Scientist: The target is an Ig-like C2-type domain of human interleukin-1 receptor accessory protein: PPVIHSPNDHVVYEKEPGEELLIPCTVYFSFLMDSRNEVWWTIDGKKPDDITIDVTINESISHSRTEDETRTQILSIKKVTSEDLKRSYVCHARSAKGEVAKAAKVK

The starting binder is a nanobody: QLQLVESGGGLVQAGGSMRLSCAASGSIIGVLMGWHRQAPGKQRELVAAIIGLATLYDDSVKGRFTISRDNTKNTVYLQMNSLKVEDTAVYYCARSSESNPSKRYWGQGTQVTVSS

The two are predicted to dock like this:
């Protein structure tokens, strides 16, 4: 199954309204798989549609012999509101070998 | 004491190119690094960020600006192409980390002025 390296359970994103929020969803996938490796964010259980999010997907640095890959989606909110600080931000990953998720701690 | 030193700013004609550098006094491996800018009378806004191989860009600069890094030199770069007058601002390098994301370290800033 994929391994979520970020967000980390030991980290809390403390922000004041008006500040930016940047949270990487960084996921390690062992062994190159077909196009079924996925990474995505949800906000309050939904895909981001009312909050600006810049999404970047990167392949692993590993050379082809290992076929490992790392994918990252960085969640970005330019100016958080008090409401944004109360939302649930969850990093999700799926591969042929399973699905995992991890919530970012924001307050 | 962590320090960030920006360089490479200056005056450039619209349509031109410029490369900014940010030298960090410590390792940037695993660290979310970024460039922000502040135009006169406006608030500081994110331009681009990088962690590992992952990058993100403000929509206003996508396709024109490229953020990159050299871990051996602890340096982050911003390559700016097809510059527009609205890109005129003071550009700041920023450092955040997963272990303490409530802290943000800023450089002193470098002025970029784009003339028409």

Where do they meet?

Colleague: Numbering each chain sequentially, binder Leu32, Leu46, Ile51, Ala54 and Leu56 cover a largely hydrophobic strand surface formed by target Leu22, Pro24, Thr72 and Ile74. CDR3 follows the target loop from Val11 to Lys15, while binder Asp58 and Arg104 form salt bridges with target Lys78 and Glu20, respectively. Every structure and binding outcome here is computed, not measured.

Scientist: Each variant faces the best design so far, the incumbent. What does Ile51 to Leu do in CDR2?

Colleague: It probably scores below the starting design. Ile51 rests against target Pro24 and Ile74. Leucine's different branching may fit less well, but there is no reliable pose to check.

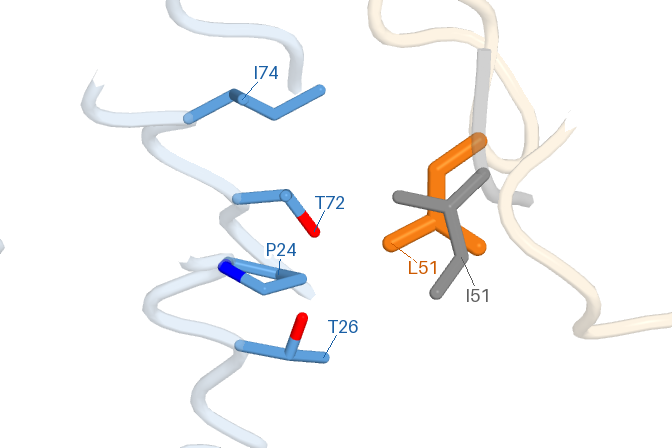
Ile51 to Leu near target Pro24 and Ile74, with the old side chain gray, the new orange and target residues blue. The close-ups each come from a single predicted structure, whose polar contacts are dashed; the text counts only contacts that most of the models share.

Scientist: And Ser102 to Glu, in CDR3?

Colleague: That is expected to reduce affinity. Ser102 lies against target Glu14, so added bulk and like charge could both hurt, though the variant's placement is uncertain.

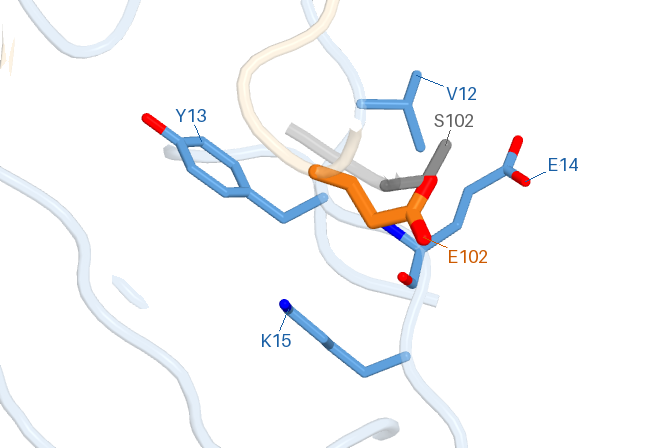
Ser102 to Glu near target Glu14 and Lys15.

Scientist: What about Ala49 to Trp, Ile51 to Met and Thr55 to Ser, all in CDR2?

Colleague: Together they score below the incumbent, without a dependable pose. Tryptophan might crowd target Leu22, which Ala49 only grazes, but replacing Ile51 could also matter.

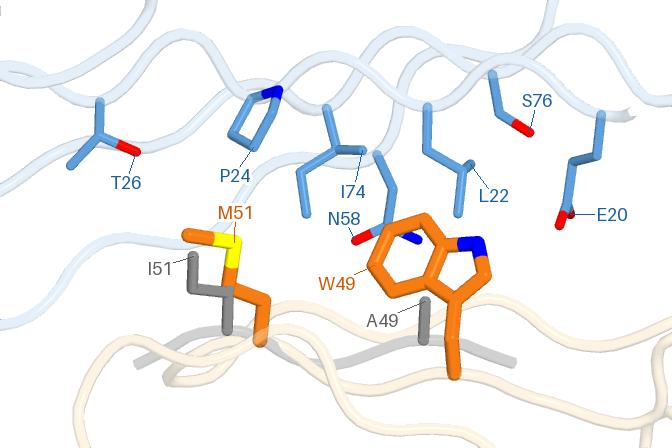
Ile51 to Met and Ala49 to Trp near target Leu22, Pro24 and Ile74.

Scientist: Leu53 to Met in CDR2, with Ser96 to Ala and Ser97 to Asp in CDR3?

Colleague: The variant scores about level, so the incumbent stays. Where Leu53 made little contact, Met53 meets target Ser62 and hydrogen-bonds through its backbone to target Ser60. Binder His36 loses its hydrogen bond to target Glu20, perhaps offsetting that. Neither CDR3 position steadily touches the target.

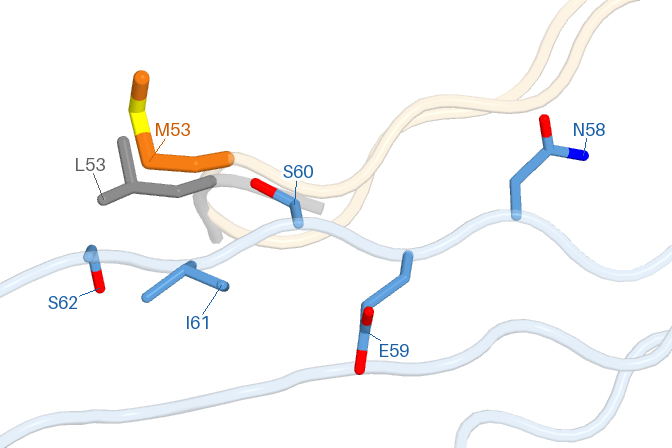
Leu53 to Met near target Ser60 and Ser62.

Scientist: How about Ala49 to Ile, Pro101 to Leu and Arg104 to Asn?

Colleague: They are expected to reduce affinity. CDR3 gives up the proline lying on target Val11, Val12 and Tyr13, plus the charge that pairs with target Glu20. With no trustworthy pose, the cause remains open.

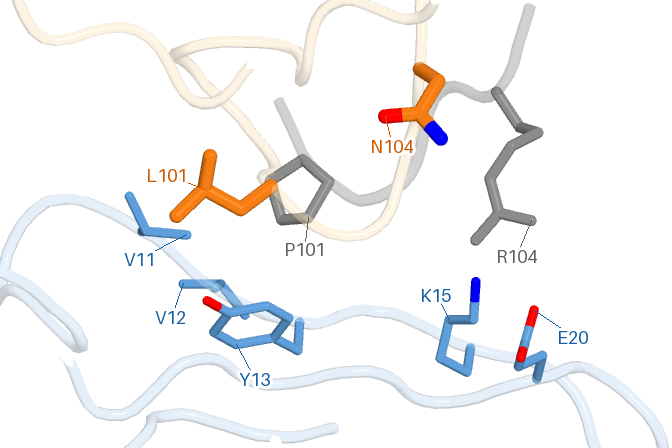
Pro101 to Leu and Arg104 to Asn near target Val11, Tyr13 and Glu20.

Scientist: Leu32 to Ile, Leu56 to Val and Pro101 to Val?

Colleague: This variant scores below the incumbent and cannot be placed confidently. Leu32 in CDR1 covers target Leu22, and Leu56 in CDR2 covers target Ile74. All the replacements are hydrophobic, suggesting that shape or proline's rigidity matters too.

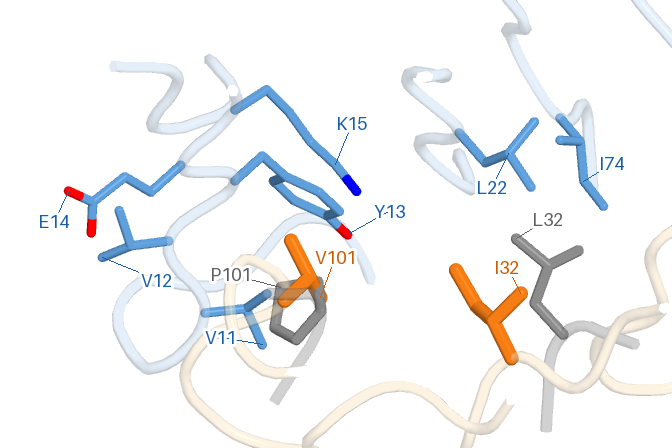
Pro101 to Val and Leu32 to Ile near target Tyr13 and Leu22.

Scientist: What happens with Ser102 to Gly?

Colleague: It is expected to enhance affinity greatly, and becomes the incumbent. Serine's contact with target Glu14 gives way to a hydrogen bond from the glycine backbone to target Lys15. Binder Asn100 now settles against that Glu14 and bonds to its backbone. Glycine's small size and backbone freedom may let the loops fit more closely.

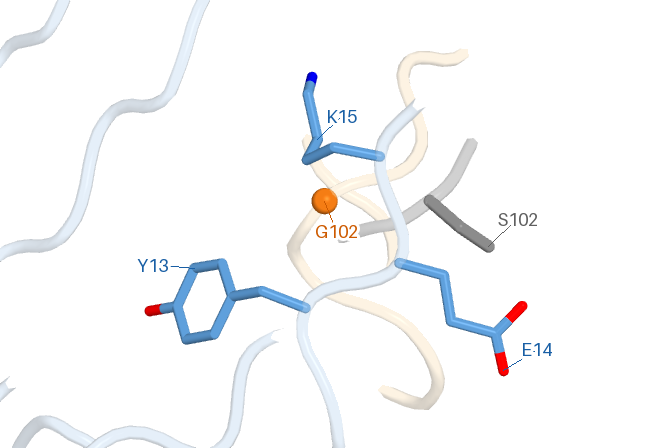
Ser102 to Gly near target Tyr13, Glu14 and Lys15.

Scientist: On that background, Ser99 to Met?

Colleague: It scores below the incumbent. Either CDR3 side chain only brushes the target loop. Binder Pro101 loses contact with target Val12, while binder Gln43 and Lys103 gain contacts with target Lys79 and Glu14, so there is no clear explanation.

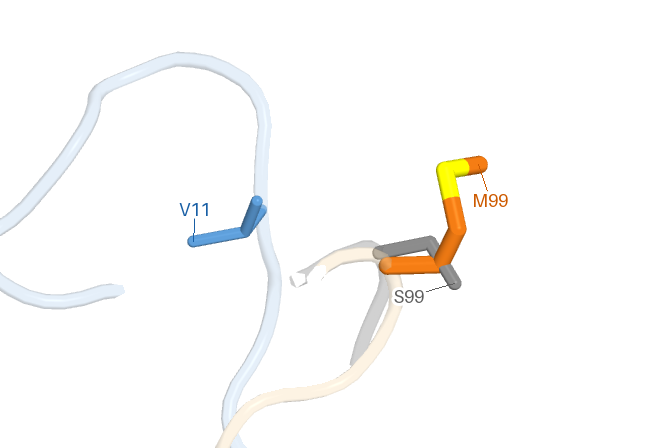
Ser99 to Met near target Val11.

Scientist: Ser99 to Glu, Gly102 to Ser and Arg104 to Tyr?

Colleague: That combination scores far below the incumbent. Glu99 hardly engages, Tyr104 replaces the salt bridge to target Glu20 with a hydrogen bond, and Ser102 contacts target Tyr13 through Lys15. Despite those contacts, losing glycine is a plausible cause, given its effect alone.

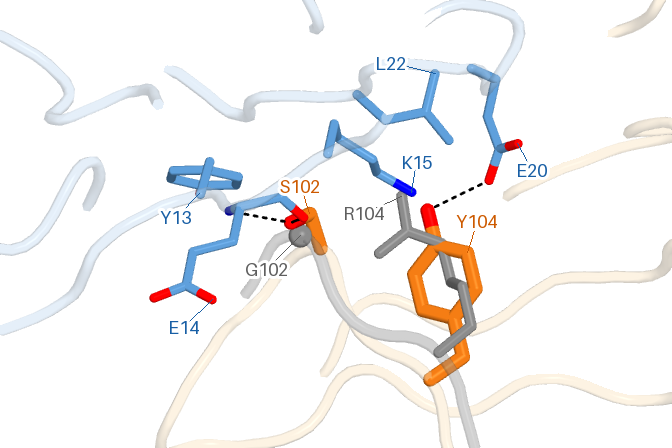
Gly102 to Ser and Arg104 to Tyr near target Glu14, Lys15 and Glu20.

Scientist: What does Asp58 to Tyr do in CDR2?

Colleague: Predicted affinity is about unchanged, and aspartate stays. Tyrosine lies against target Lys78 and hydrogen-bonds to target Ser76, which may compensate for the lost salt bridge.

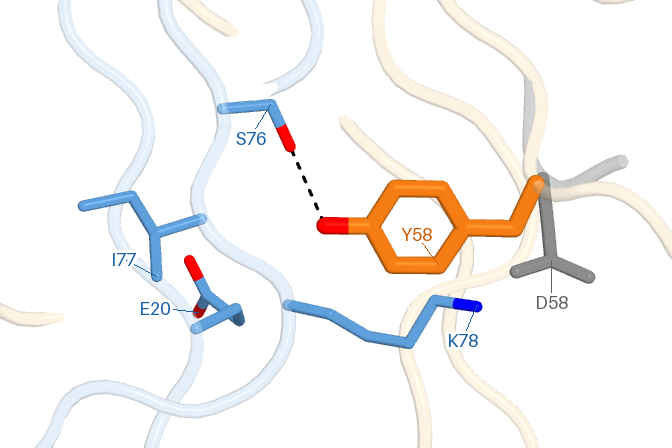
Asp58 to Tyr near target Ser76 and Lys78.

Scientist: Leu32 to Tyr, Asn100 to Tyr and Pro101 to Leu?

Colleague: These are expected to reduce affinity sharply. Larger side chains replace those fitted against target Leu22 and Val11 through Glu14. Crowding is possible, but no reliable structure emerges to show it.

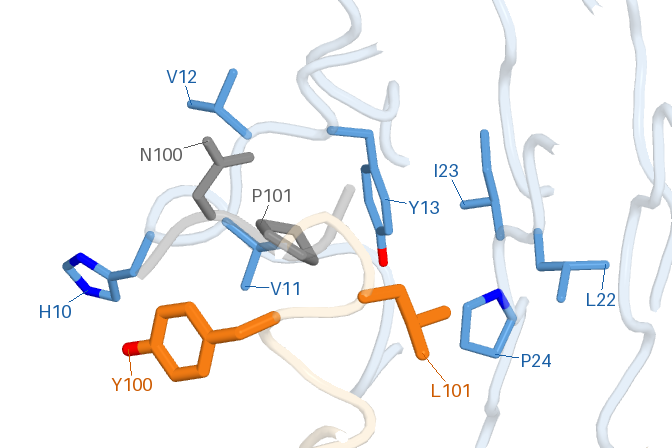
Pro101 to Leu and Asn100 to Tyr near target Val11, Val12 and Tyr13.

Scientist: And Gly30 to Asp, Gly102 to Ser and Arg104 to Glu?

Colleague: The variant scores far below the incumbent, with its pose unresolved. Gly30 in CDR1 had no steady contact. Likelier culprits are the loss of Gly102 and a charge reversal that could repel target Glu20.

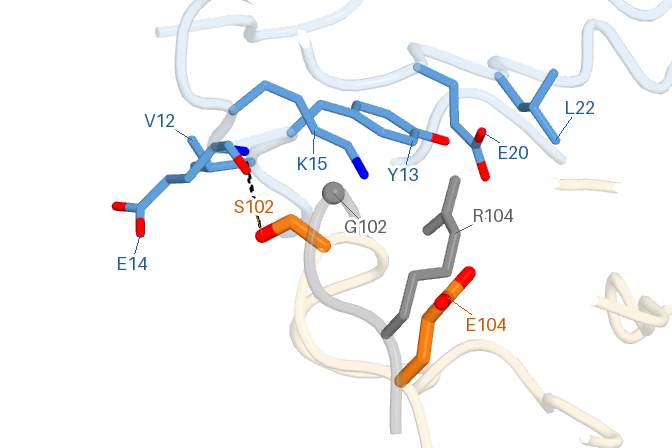
Gly102 to Ser and Arg104 to Glu near target Lys15 and Glu20.

Scientist: Glu98 to Met, Gly102 to Gln and Arg104 to Gln?

Colleague: They too are expected to reduce affinity greatly. Glu98 only skims target Val11, whereas the glutamines remove the glycine beside target Lys15 and the charge facing target Glu20. Those losses may explain it, although the new arrangement is uncertain.

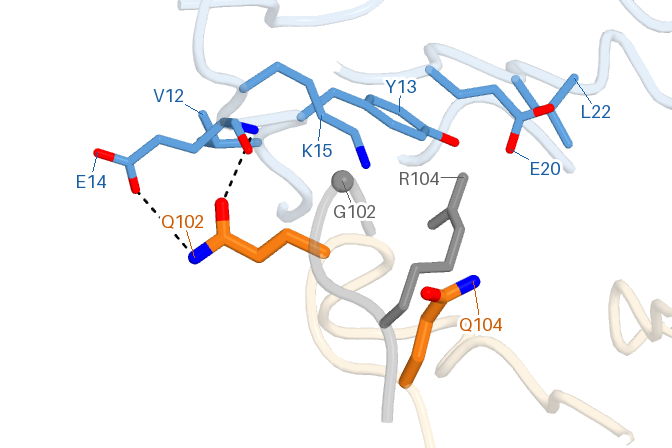
Gly102 to Gln and Arg104 to Gln near target Lys15 and Glu20.

Scientist: How does Leu53 to Thr fare?

Colleague: It scores about the same and is not kept. Threonine retains the incumbent's backbone hydrogen bond to target Ser60 and adds one from its side chain, but gives up contact with target Ser62. Binder Asn100 also loses its bond to the backbone of target Glu14.

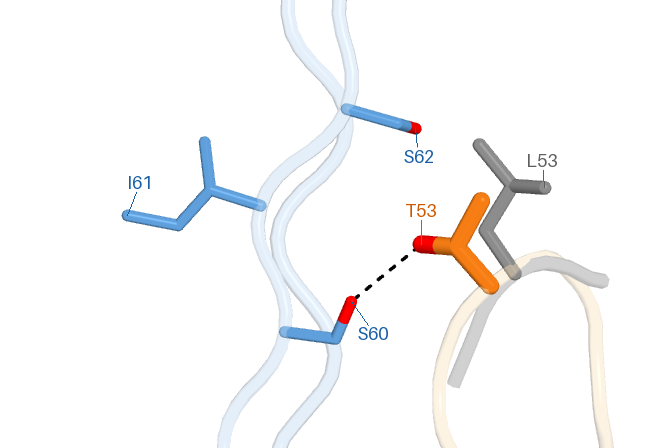
Leu53 to Thr near target Ser60 and Ser62.

Scientist: Gly52 to Asn, Ala54 to Val and Arg104 to Tyr?

Colleague: This variant scores above the incumbent, and all three mutations carry forward. In CDR2, Asn52 hydrogen-bonds to target Thr72, where glycine had no steady contact. Val54 keeps alanine's contacts with target Thr72 and Ile74 and extends to target Asn58, Glu59 and Ser60. Tyr104 trades the salt bridge with target Glu20 for a hydrogen bond and removes a positive charge near target Lys15. Fuller packing and less repulsion could both help, but neither is isolated.

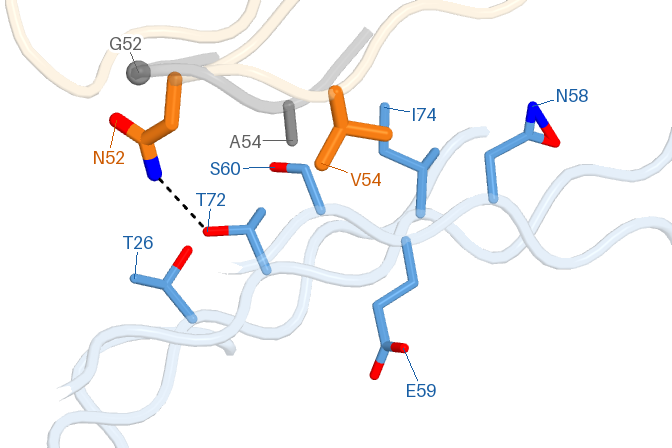
Ala54 to Val and Gly52 to Asn near target Ser60, Thr72 and Ile74.

Scientist: Asn100 to His, Pro101 to Met and Lys103 to Arg?

Colleague: That set is expected to reduce affinity greatly. His100 forms backbone bonds with target His10 and Val12, and binder Gly102 switches from target Lys15 to Val12. Met101 loses proline's packing against target Val11 and Tyr13, and Arg103 scarcely reaches target Glu14, which lysine lay against. CDR3 seems to slip into a less favorable alignment.

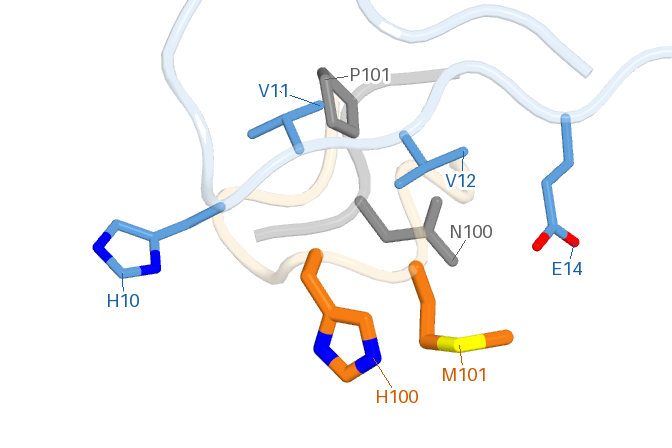
Asn100 to His and Pro101 to Met near target His10 and Val12, with the old binder laid onto the new pose.

Scientist: Ile51 to Tyr, Leu53 to Glu and Ser96 to Ala?

Colleague: Scoring slightly above the incumbent, this variant replaces it. Tyr51 keeps contact with target Pro24 and exchanges target Ile74 for Thr72. Glu53 stays peripheral and Ala96 makes no steady contact. Binder Ser99 gains a backbone bond with target Val12, while Val54 loses its bond to target Ser60. An aromatic ring may suit that proline, but its own contribution is unknown.

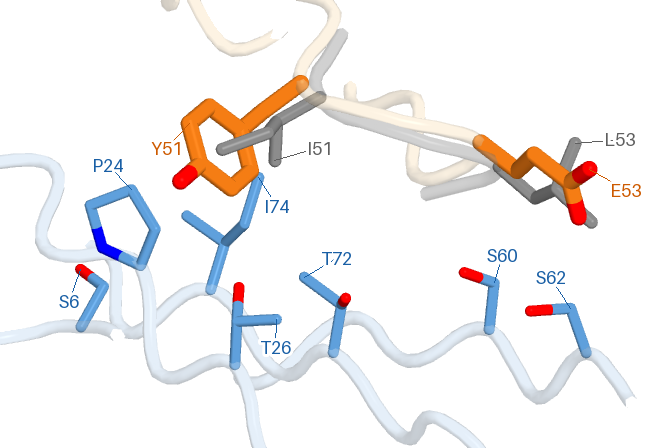
Ile51 to Tyr and Leu53 to Glu near target Pro24, Ser60 and Thr72.

Scientist: What about Tyr51 to Ile, Val54 to Ala and Tyr104 to Arg?

Colleague: These reversions score below the incumbent. Ile51 returns to target Ile74, Ala54 no longer covers target Asn58 through Ser60, and Arg104 regains its salt bridge but sits near target Lys15 again. Binder Asn52 also loses its bond to target Thr72. This supports the replaced residues as a group.

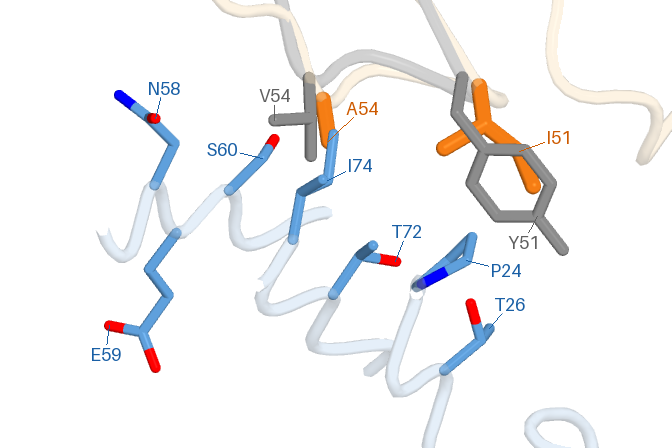
Val54 to Ala and Tyr51 to Ile near target Pro24, Asn58 and Ile74.

Scientist: Which design is best overall?

Colleague: The one carrying Ile51 to Tyr, Gly52 to Asn, Leu53 to Glu, Ala54 to Val, Ser96 to Ala, Ser102 to Gly and Arg104 to Tyr. It scores far above the start, with a confidently predicted interface: QLQLVESGGGLVQAGGSMRLSCAASGSIIGVLMGWHRQAPGKQRELVAAIYNEVTLYDDSVKGRFTISRDNTKNTVYLQMNSLKVEDTAVYYCARASESNPGKYYWGQGTQVTVSS

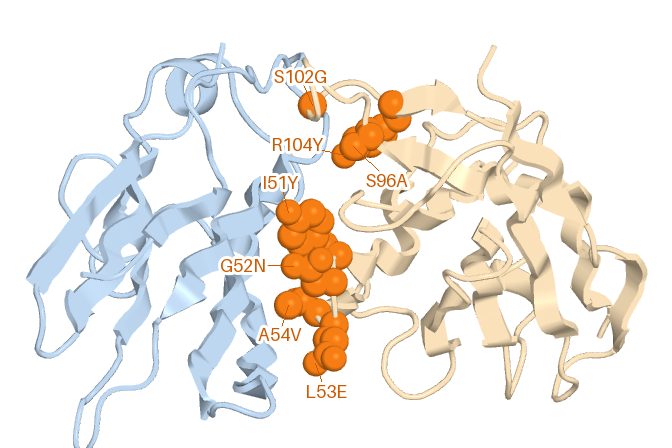
The final complex, with the target pale blue, the binder pale orange and side chains that differ from the start as orange spheres.

Scientist: So what does this target want from a binder?

Colleague: The predictions favor a CDR3 that fits closely along target Val11 to Lys15. Glycine at binder position 102 has the clearest support, alongside Pro101 against target Val11 and Tyr13, and Asn100 and Lys103 at target Glu14.

On the strands, they favor hydrophobic cover of target Leu22 and Ile74 by binder Leu32, Leu46 and Leu56. The binder's aromatic Tyr51, hydrogen-bonding Asn52 and compact Val54 gather around target Thr72, while its neutral Tyr104 bonds to target Glu20, though these are supported only in combination. Binder positions 53 and 58 tolerate some variety.

The predictions argue against serine or larger residues at binder position 102, and against methionine at 99. Replacing Pro101 or putting an acid opposite target Glu20 also looks unfavorable, although those changes always come with other mutations.